Researcher: The target is an acetyl xylan esterase domain-containing protein from an Acidimicrobiaceae bacterium.

Target sequence: MNSPSTHELAFSAADGWPLGAVWHRPTSDADVPAVVTVAGSRHERDAWKRTCDFLAQHGVATLMLDIRGRGASRGGCTYARMGPGQRRRVRFDVARALEVVAEQPGVDPDRLGVLAEQDTAAEAVEAAAGCDGVLAVCLVSPRHAGRVAAALDIRPVSVLALASTEDREGVRAAVDAYLASAPEGSDLAVFSGLGIGITMASVLQFEQPEAEPLEDRIARWLADRLS

Starting minibinder: MSFVITFRGDPVTAKVRVLPEYPAPPKLVEVITRFASRPEKPRKILIEVTPEGKASELAEGYTRDLPPEFLEQVKRKVLELVG

The predicted pose of the binder on its target:
Amino acid sequence: MNSPSTHELAFSAADGWPLGAVWHRPTSDADVPAVVTVAGSRHERDAWKRTCDFLAQHGVATLMLDIRGRGASRGGCTYARMGPGQRRRVRFDVARALEVVAEQPGVDPDRLGVLAEQDTAAEAVEAAAGCDGVLAVCLVSPRHAGRVAAALDIRPVSVLALASTEDREGVRAAVDAYLASAPEGSDLAVFSGLGIGITMASVLQFEQPEAEPLEDRIARWLADRLS
Amino acid sequence: MSFVITFRGDPVTAKVRVLPEYPAPPKLVEVITRFASRPEKPRKILIEVTPEGKASELAEGYTRDLPPEFLEQVKRKVLELVG
């Protein structure tokens, strides 16, 4: 039985941008599935930390990516100072992260997932479309409905899409992603009054403290799809 | 839940599910349809069902390539099952 491992990984996107991420593989006798997490541009990678802890409990390895211009991936320019074209190159960050994860010891490269939120969800899904090993994508308050749906039309996968009604753009993108996704295993959850992004989980837990944490629900869904 | 219809001579099977997380009313109903002539290309349809028994398509632009009379048959069947 392999001990769990956690450490920083460093690698470069296809266009040379230096990237950092936190890798965690849980204890397992067999190859495990793995998920790349992609925080929205207004959050740091640690916004997914609790969800990654739940994923590990379900036997799923995680790579918590810092996108270009953030955290361990700062390079020469912050994300906030980038123009739209450079920001769209985040798809290269996610694509390379998926390759790196697929090559990690103890990972099954045919059982990969992506977890993304808000504005960077589009780049994450675009990258996932080019990776045959990705079977499942979870999107929280996604943006850019047309781009997200188009990427899923290229290679439909199981999608869990979440949004809250006061985020009309997020609901539209979540609905469109759900409609474009694979028919088996996909789901749509629309809430009311929870705000935007993974911080919806904190609001929901405050309002319903006895309910299953949203992060564990996301983790279980990903683990089930990747099993 | 499921149903079968025939559309222009083509049998269509449909699986129906009420999505549990959608602020009610209305209910949000997933319909996955498979035409016997093209079973490898299922189509997902989302339908809102009001307590008054009205069915309308959510994100109707996604299904504009489907015939309106087919969508009307689907809505009618959904109302029978969940309305």

Modeller: All structures and binding effects here are computed, not measured.

Researcher: The first trial is E30L, in the binder's third strand. How does it fare?

Modeller: It ranks far lower than the starting design, which stays the template for further swaps. Glu30 rests against the target's Tyr178 and hydrogen-bonds to it. Leucine's side chain cannot form that bond, which may be why no reliable binding arrangement emerges.

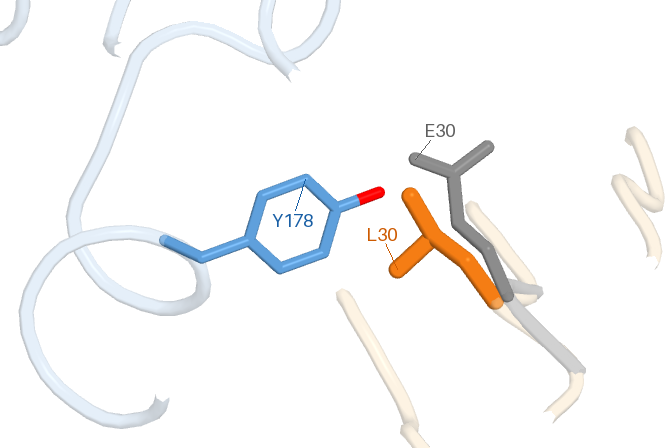
E30L overlaid on the earlier pose, with the old side chain gray, the new one orange and the target's Tyr178 blue. The close-ups each come from a single predicted structure, whose polar contacts are dashed; the discussion ignores those that don't recur across predictions.

Researcher: What about K44E, in the fourth strand?

Modeller: It is predicted to impair binding severely, so Lys44 stays. The lysine lies along the target's Tyr178, Leu179 and Pro183, hydrogen-bonding to Ser181 and the backbone of Tyr178, Ser181 and Ala182. Backbone oxygens at a helix end suit a positive donor and would probably repel glutamate. The variant's placement is uncertain.

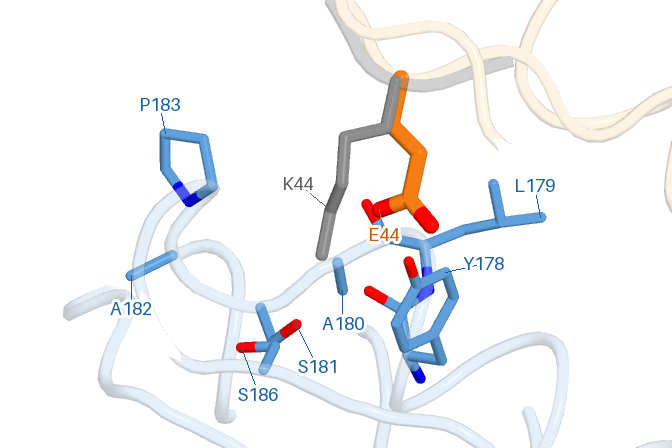
K44E overlaid on the earlier pose, with target residues Tyr178, Ser181, Ala182 and Pro183.

Researcher: And E21A, in a binder loop?

Modeller: Affinity is expected to fall sharply, and the swap is dropped. Glu21 forms a salt bridge with the target's Arg217, touches Ala189 and Phe191, and shares a backbone hydrogen bond with Val190. Alanine lacks both the charge and the reach, plausibly explaining why it yields no dependable pose.

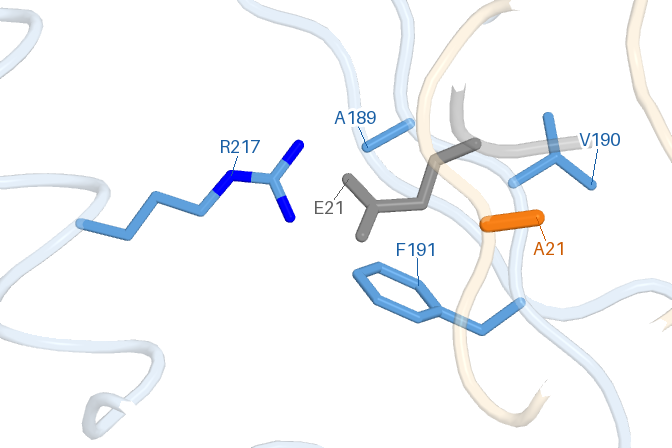
E21A with the target's Ala189, Val190, Phe191 and Arg217.

Researcher: What does R17Y do in the second strand?

Modeller: It is predicted to diminish binding greatly, leaving the template unchanged. Arg17 pairs with the target's Asp187 and hydrogen-bonds to the backbone of Ser186. Neutral tyrosine cannot replace the salt bridge, a likely reason the complex becomes uncertain.

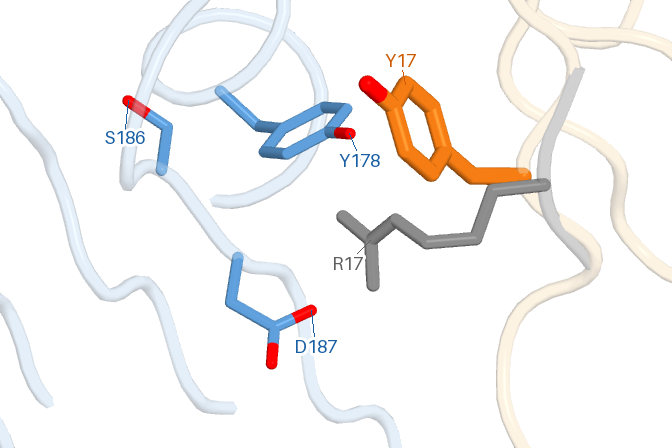
R17Y overlaid on the earlier pose, with the target's Ser186 and Asp187.

Researcher: How about I45M, in the fourth strand?

Modeller: This is predicted to improve binding and becomes the template. Ile45 has no consistent target contact, and the more flexible methionine only grazes the target's Leu179. Elsewhere, the binder's Pro23 gains contact with the target's Phe191. The benefit may be indirect, since the local contacts explain little.

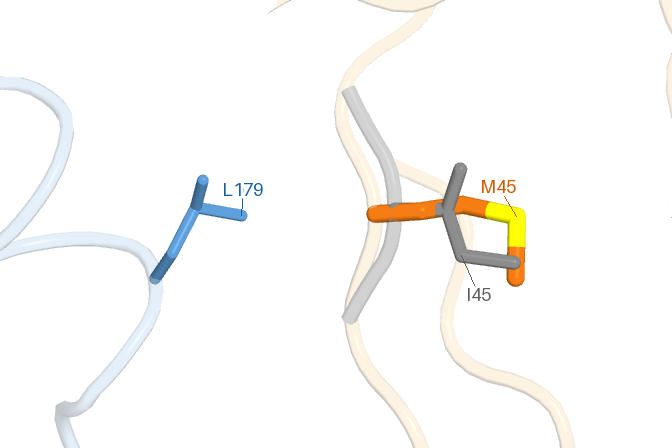
I45M beside the target's Leu179.

Researcher: What happens with K44S on that template?

Modeller: It ranks far lower and is set aside, with no trustworthy pose. Serine can donate a hydrogen bond, but it is uncharged and probably too short to reach the target backbone around Ser181 or cover Tyr178 and Pro183.

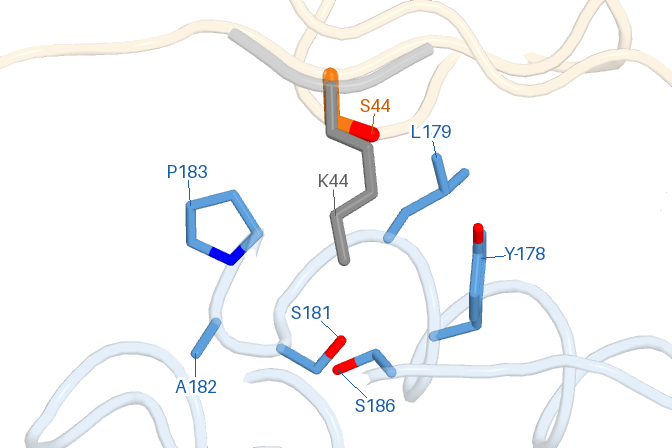
K44S overlaid on the earlier pose, with the target's Tyr178, Ser181 and Pro183.

Researcher: Next is Y62L, in a loop.

Modeller: That is expected to reduce affinity substantially, so it is discarded. Tyr62 covers the target's Leu179 and Ala180. Leucine touches Asp176 and Leu179 but leaves Ala180, and the binder's Lys44 loses its bond to the target's Ser181 backbone. A branched side chain may cover this helix less well than a flat ring.

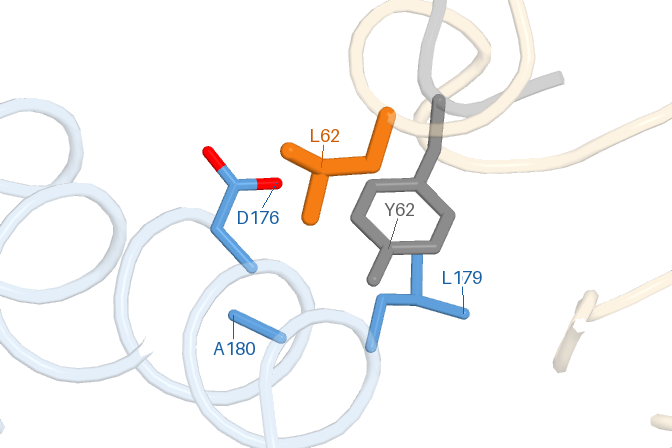
Y62L with the target's Asp176, Leu179 and Ala180.

Researcher: And Y62F?

Modeller: It ranks higher and joins Met45 in the template. Phenylalanine keeps the contacts with the target's Leu179 and Ala180 and adds Asp176. This suggests that the ring is what counts and the hydroxyl is dispensable.

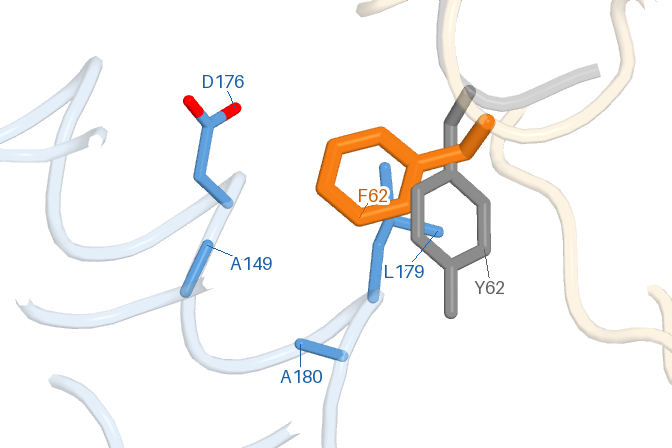
Y62F with the target's Asp176, Leu179 and Ala180.

Researcher: What comes of L46F, in the fourth strand?

Modeller: Binding is predicted to be badly impaired, and Leu46 stays. Leucine meets the target's Tyr178 and Leu179. Phenylalanine also reaches Val175 and Leu188, but the binder shifts. Its Glu21, Tyr22 and Pro23 lose the target's Phe191, Val190 and Thr165, respectively. Despite new contacts elsewhere, the ring seems too bulky for the original fit.

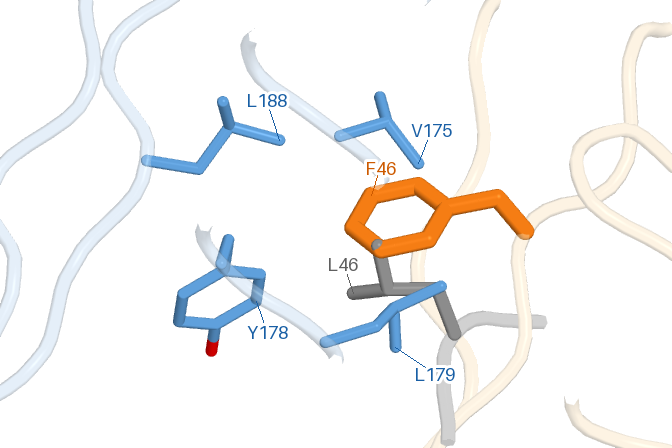
L46F with the target's Val175, Tyr178, Leu179 and Leu188.

Researcher: How does K44H compare with the template?

Modeller: It ranks far lower, so lysine remains. Histidine is shorter, stiffer and mostly neutral, and probably cannot reproduce the bonds to the target's Ser181 and the backbone of Tyr178 and Ala182. No convincing complex emerges.

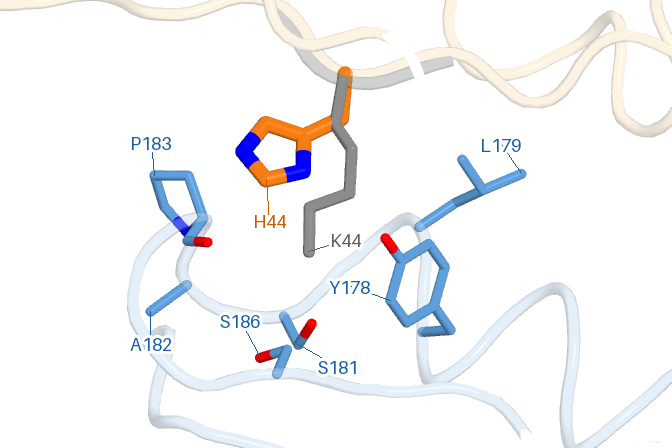
K44H overlaid on the earlier pose, with the target's Tyr178, Ser181 and Ala182.

Researcher: What about L58A, in a loop?

Modeller: A large reduction in affinity is expected, and the template stands. Leu58 leans on the target's Val175, and with alanine the binder has no reliable placement. Trimming the side chain may remove that hydrophobic contact or loosen the binder's own packing.

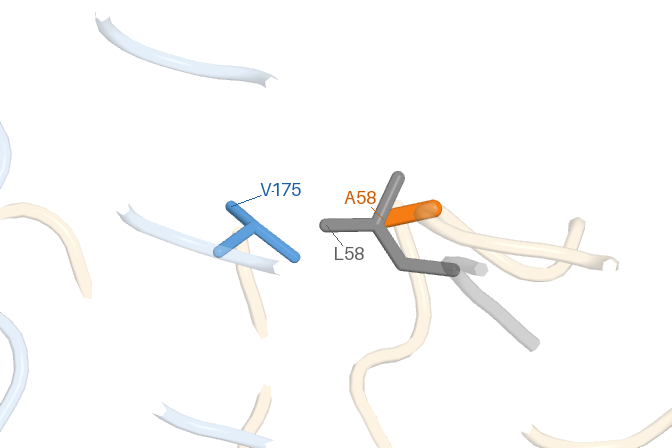
L58A beside the target's Val175.

Researcher: And the loop swap Y22H?

Modeller: It is predicted to diminish binding strongly and is not kept. Tyr22 lies against the target's Val190. Histidine retains that contact, adds Thr165 and makes a backbone bond to Val190. However, the binder's Glu21 loses its own backbone bond there, and its Pro23 leaves both target residues. The smaller, more polar ring may seat the loop less well.

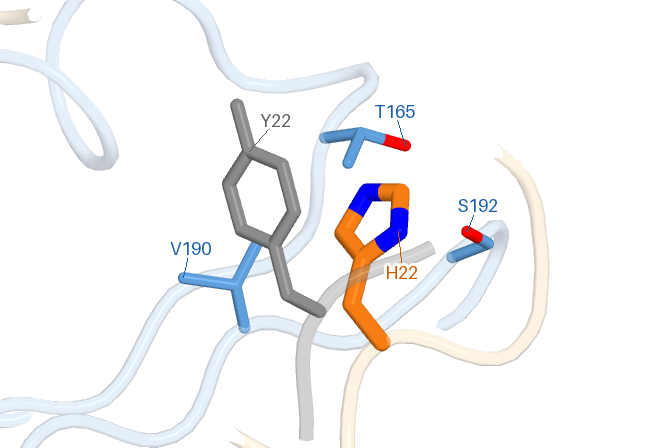
Y22H with the target's Thr165, Val190 and Ser192.

Researcher: What does A59G do, also in a loop?

Modeller: This swap is predicted to boost binding and is carried forward. Ala59 brushes the target's Val175, Asp176 and Leu179, while glycine brushes only Leu179. Removing the methyl may let the helix settle closer, since the binder's Leu46 gains the target's Val175 and Leu188. There are losses too: the binder's Glu21 gives up the target's Ala189 and its backbone bond to Val190, and the binder's Pro23 also leaves that valine.

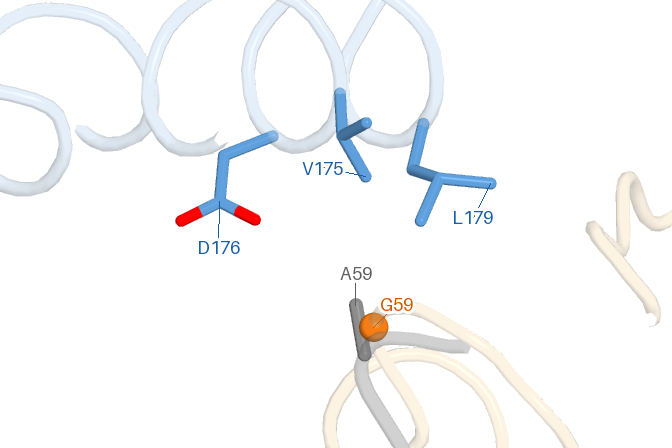
A59G with the target's Val175, Asp176 and Leu179.

Researcher: How does K44W fare?

Modeller: It ranks far lower and is dropped, with no credible pose. Tryptophan offers ample surface, but its rigid, neutral ring probably cannot substitute for lysine's charged tip among the target's backbone oxygens at Tyr178, Ser181 and Ala182.

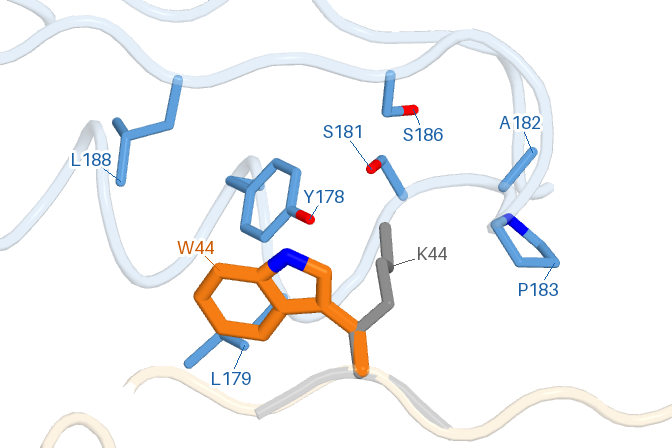
K44W overlaid on the earlier pose, with the target's Tyr178, Ser181 and Ala182.

Researcher: And L46E?

Modeller: Predicted binding is greatly impaired, so leucine stays. Leu46 now nestles among the target's Val175, Tyr178, Leu179 and Leu188. Burying a charge in this hydrophobic patch would be costly, which may explain why the variant cannot be placed reliably.

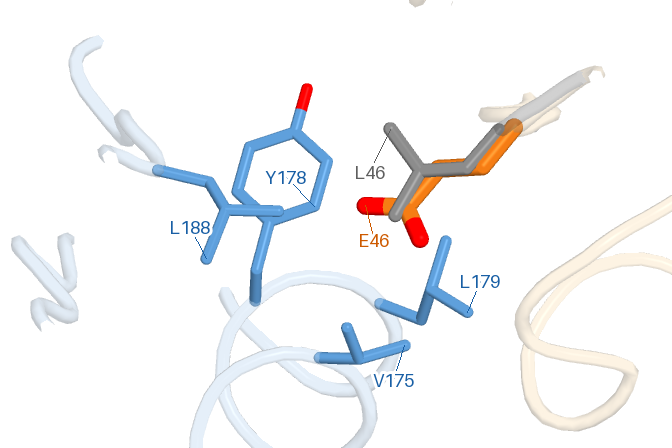
L46E overlaid on the earlier pose, with the target's Val175, Tyr178, Leu179 and Leu188.

Researcher: What about E21R?

Modeller: It is expected to reduce affinity sharply and is discarded. Glu21 still touches the target's Phe191 and pairs with Arg217. Arginine would turn that attraction into repulsion, and the pose becomes uncertain. Together with the alanine result, this points to a need for negative charge.

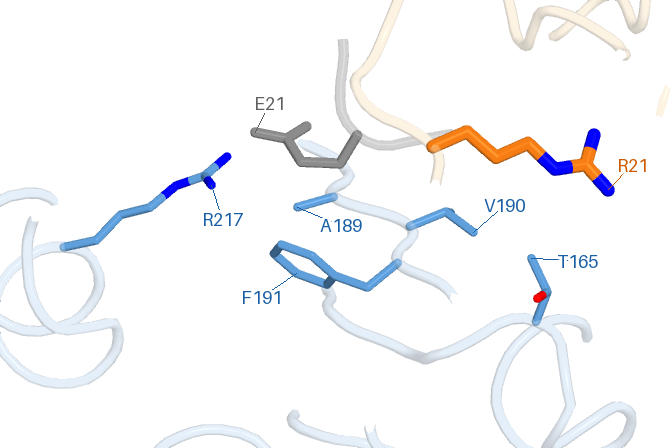
E21R with the target's Phe191 and Arg217.

Researcher: What happens with E30S?

Modeller: Serine is expected to enhance affinity and enters the template. Glu30 bonds to the target's Tyr178 but also sits near the like-charged Asp187. Serine gives up packing against the ring yet keeps the hydrogen bond, which leucine could not make, and presumably relieves the repulsion. The binder's Glu21 also regains the target's Ala189.

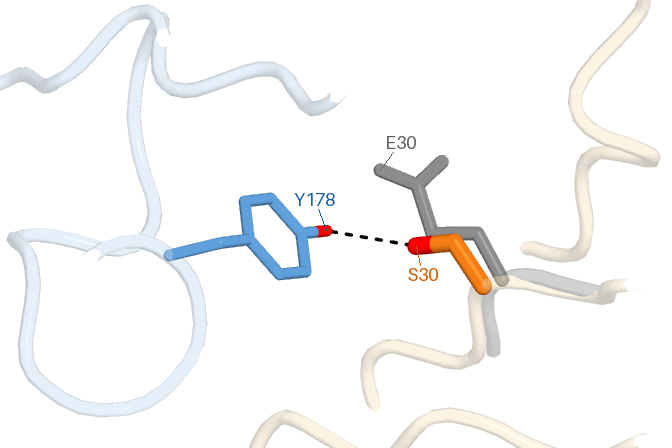
E30S beside the target's Tyr178.

Researcher: And F62M?

Modeller: It ranks lower, so Phe62 stays. Phenylalanine spans the target's Asp176, Leu179 and Ala180, whereas methionine touches only Leu179. As with leucine, a side chain without a ring seems to cover too little of the helix.

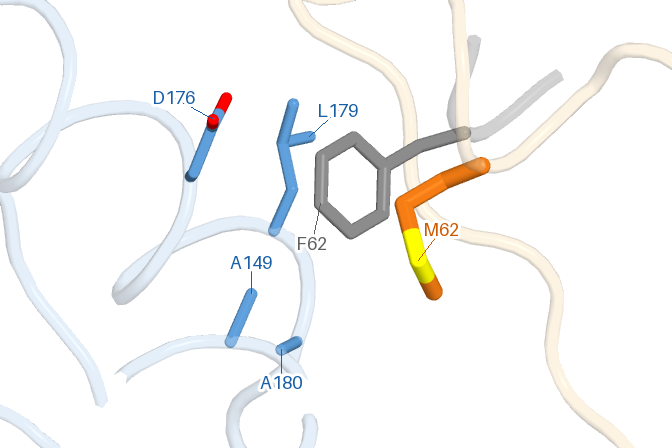
F62M with the target's Asp176, Leu179 and Ala180.

Researcher: Which design is best overall?

Modeller: The one carrying E30S+I45M+A59G+Y62F. It ranks far higher than the start, and its interface is predicted with confidence.

Final sequence: MSFVITFRGDPVTAKVRVLPEYPAPPKLVSVITRFASRPEKPRKMLIEVTPEGKASELGEGFTRDLPPEFLEQVKRKVLELVG

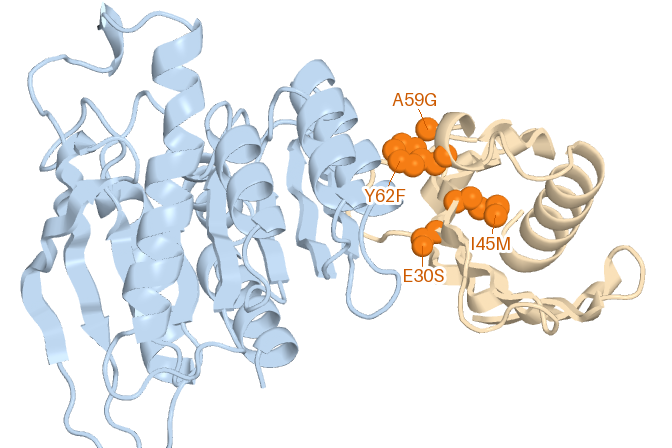
The final complex, with the target pale blue, the binder pale orange and the changed side chains as orange spheres.

Researcher: What does this target want from a binder?

Modeller: The predictions favor hydrophobic cover for the target's helix from Val175 to Ala180. On the binder, that means leucines at 46 and 58 and an aromatic ring at 62, preferably phenylalanine. Glycine at 59 and methionine at 45 help, perhaps indirectly.

They also favor matched polar partners: binder Lys44 for the backbone at the helix end, binder Arg17 for the target's Asp187, and binder Glu21 for the target's Arg217. Position 30 suits a small, neutral hydrogen-bonding partner for the target's Tyr178, and position 22 suits tyrosine over histidine against the target's Val190.

They argue against replacing Lys44, breaking either salt bridge, putting leucine at 30, adding bulk or charge at 46, trimming 58 or removing the ring at 62.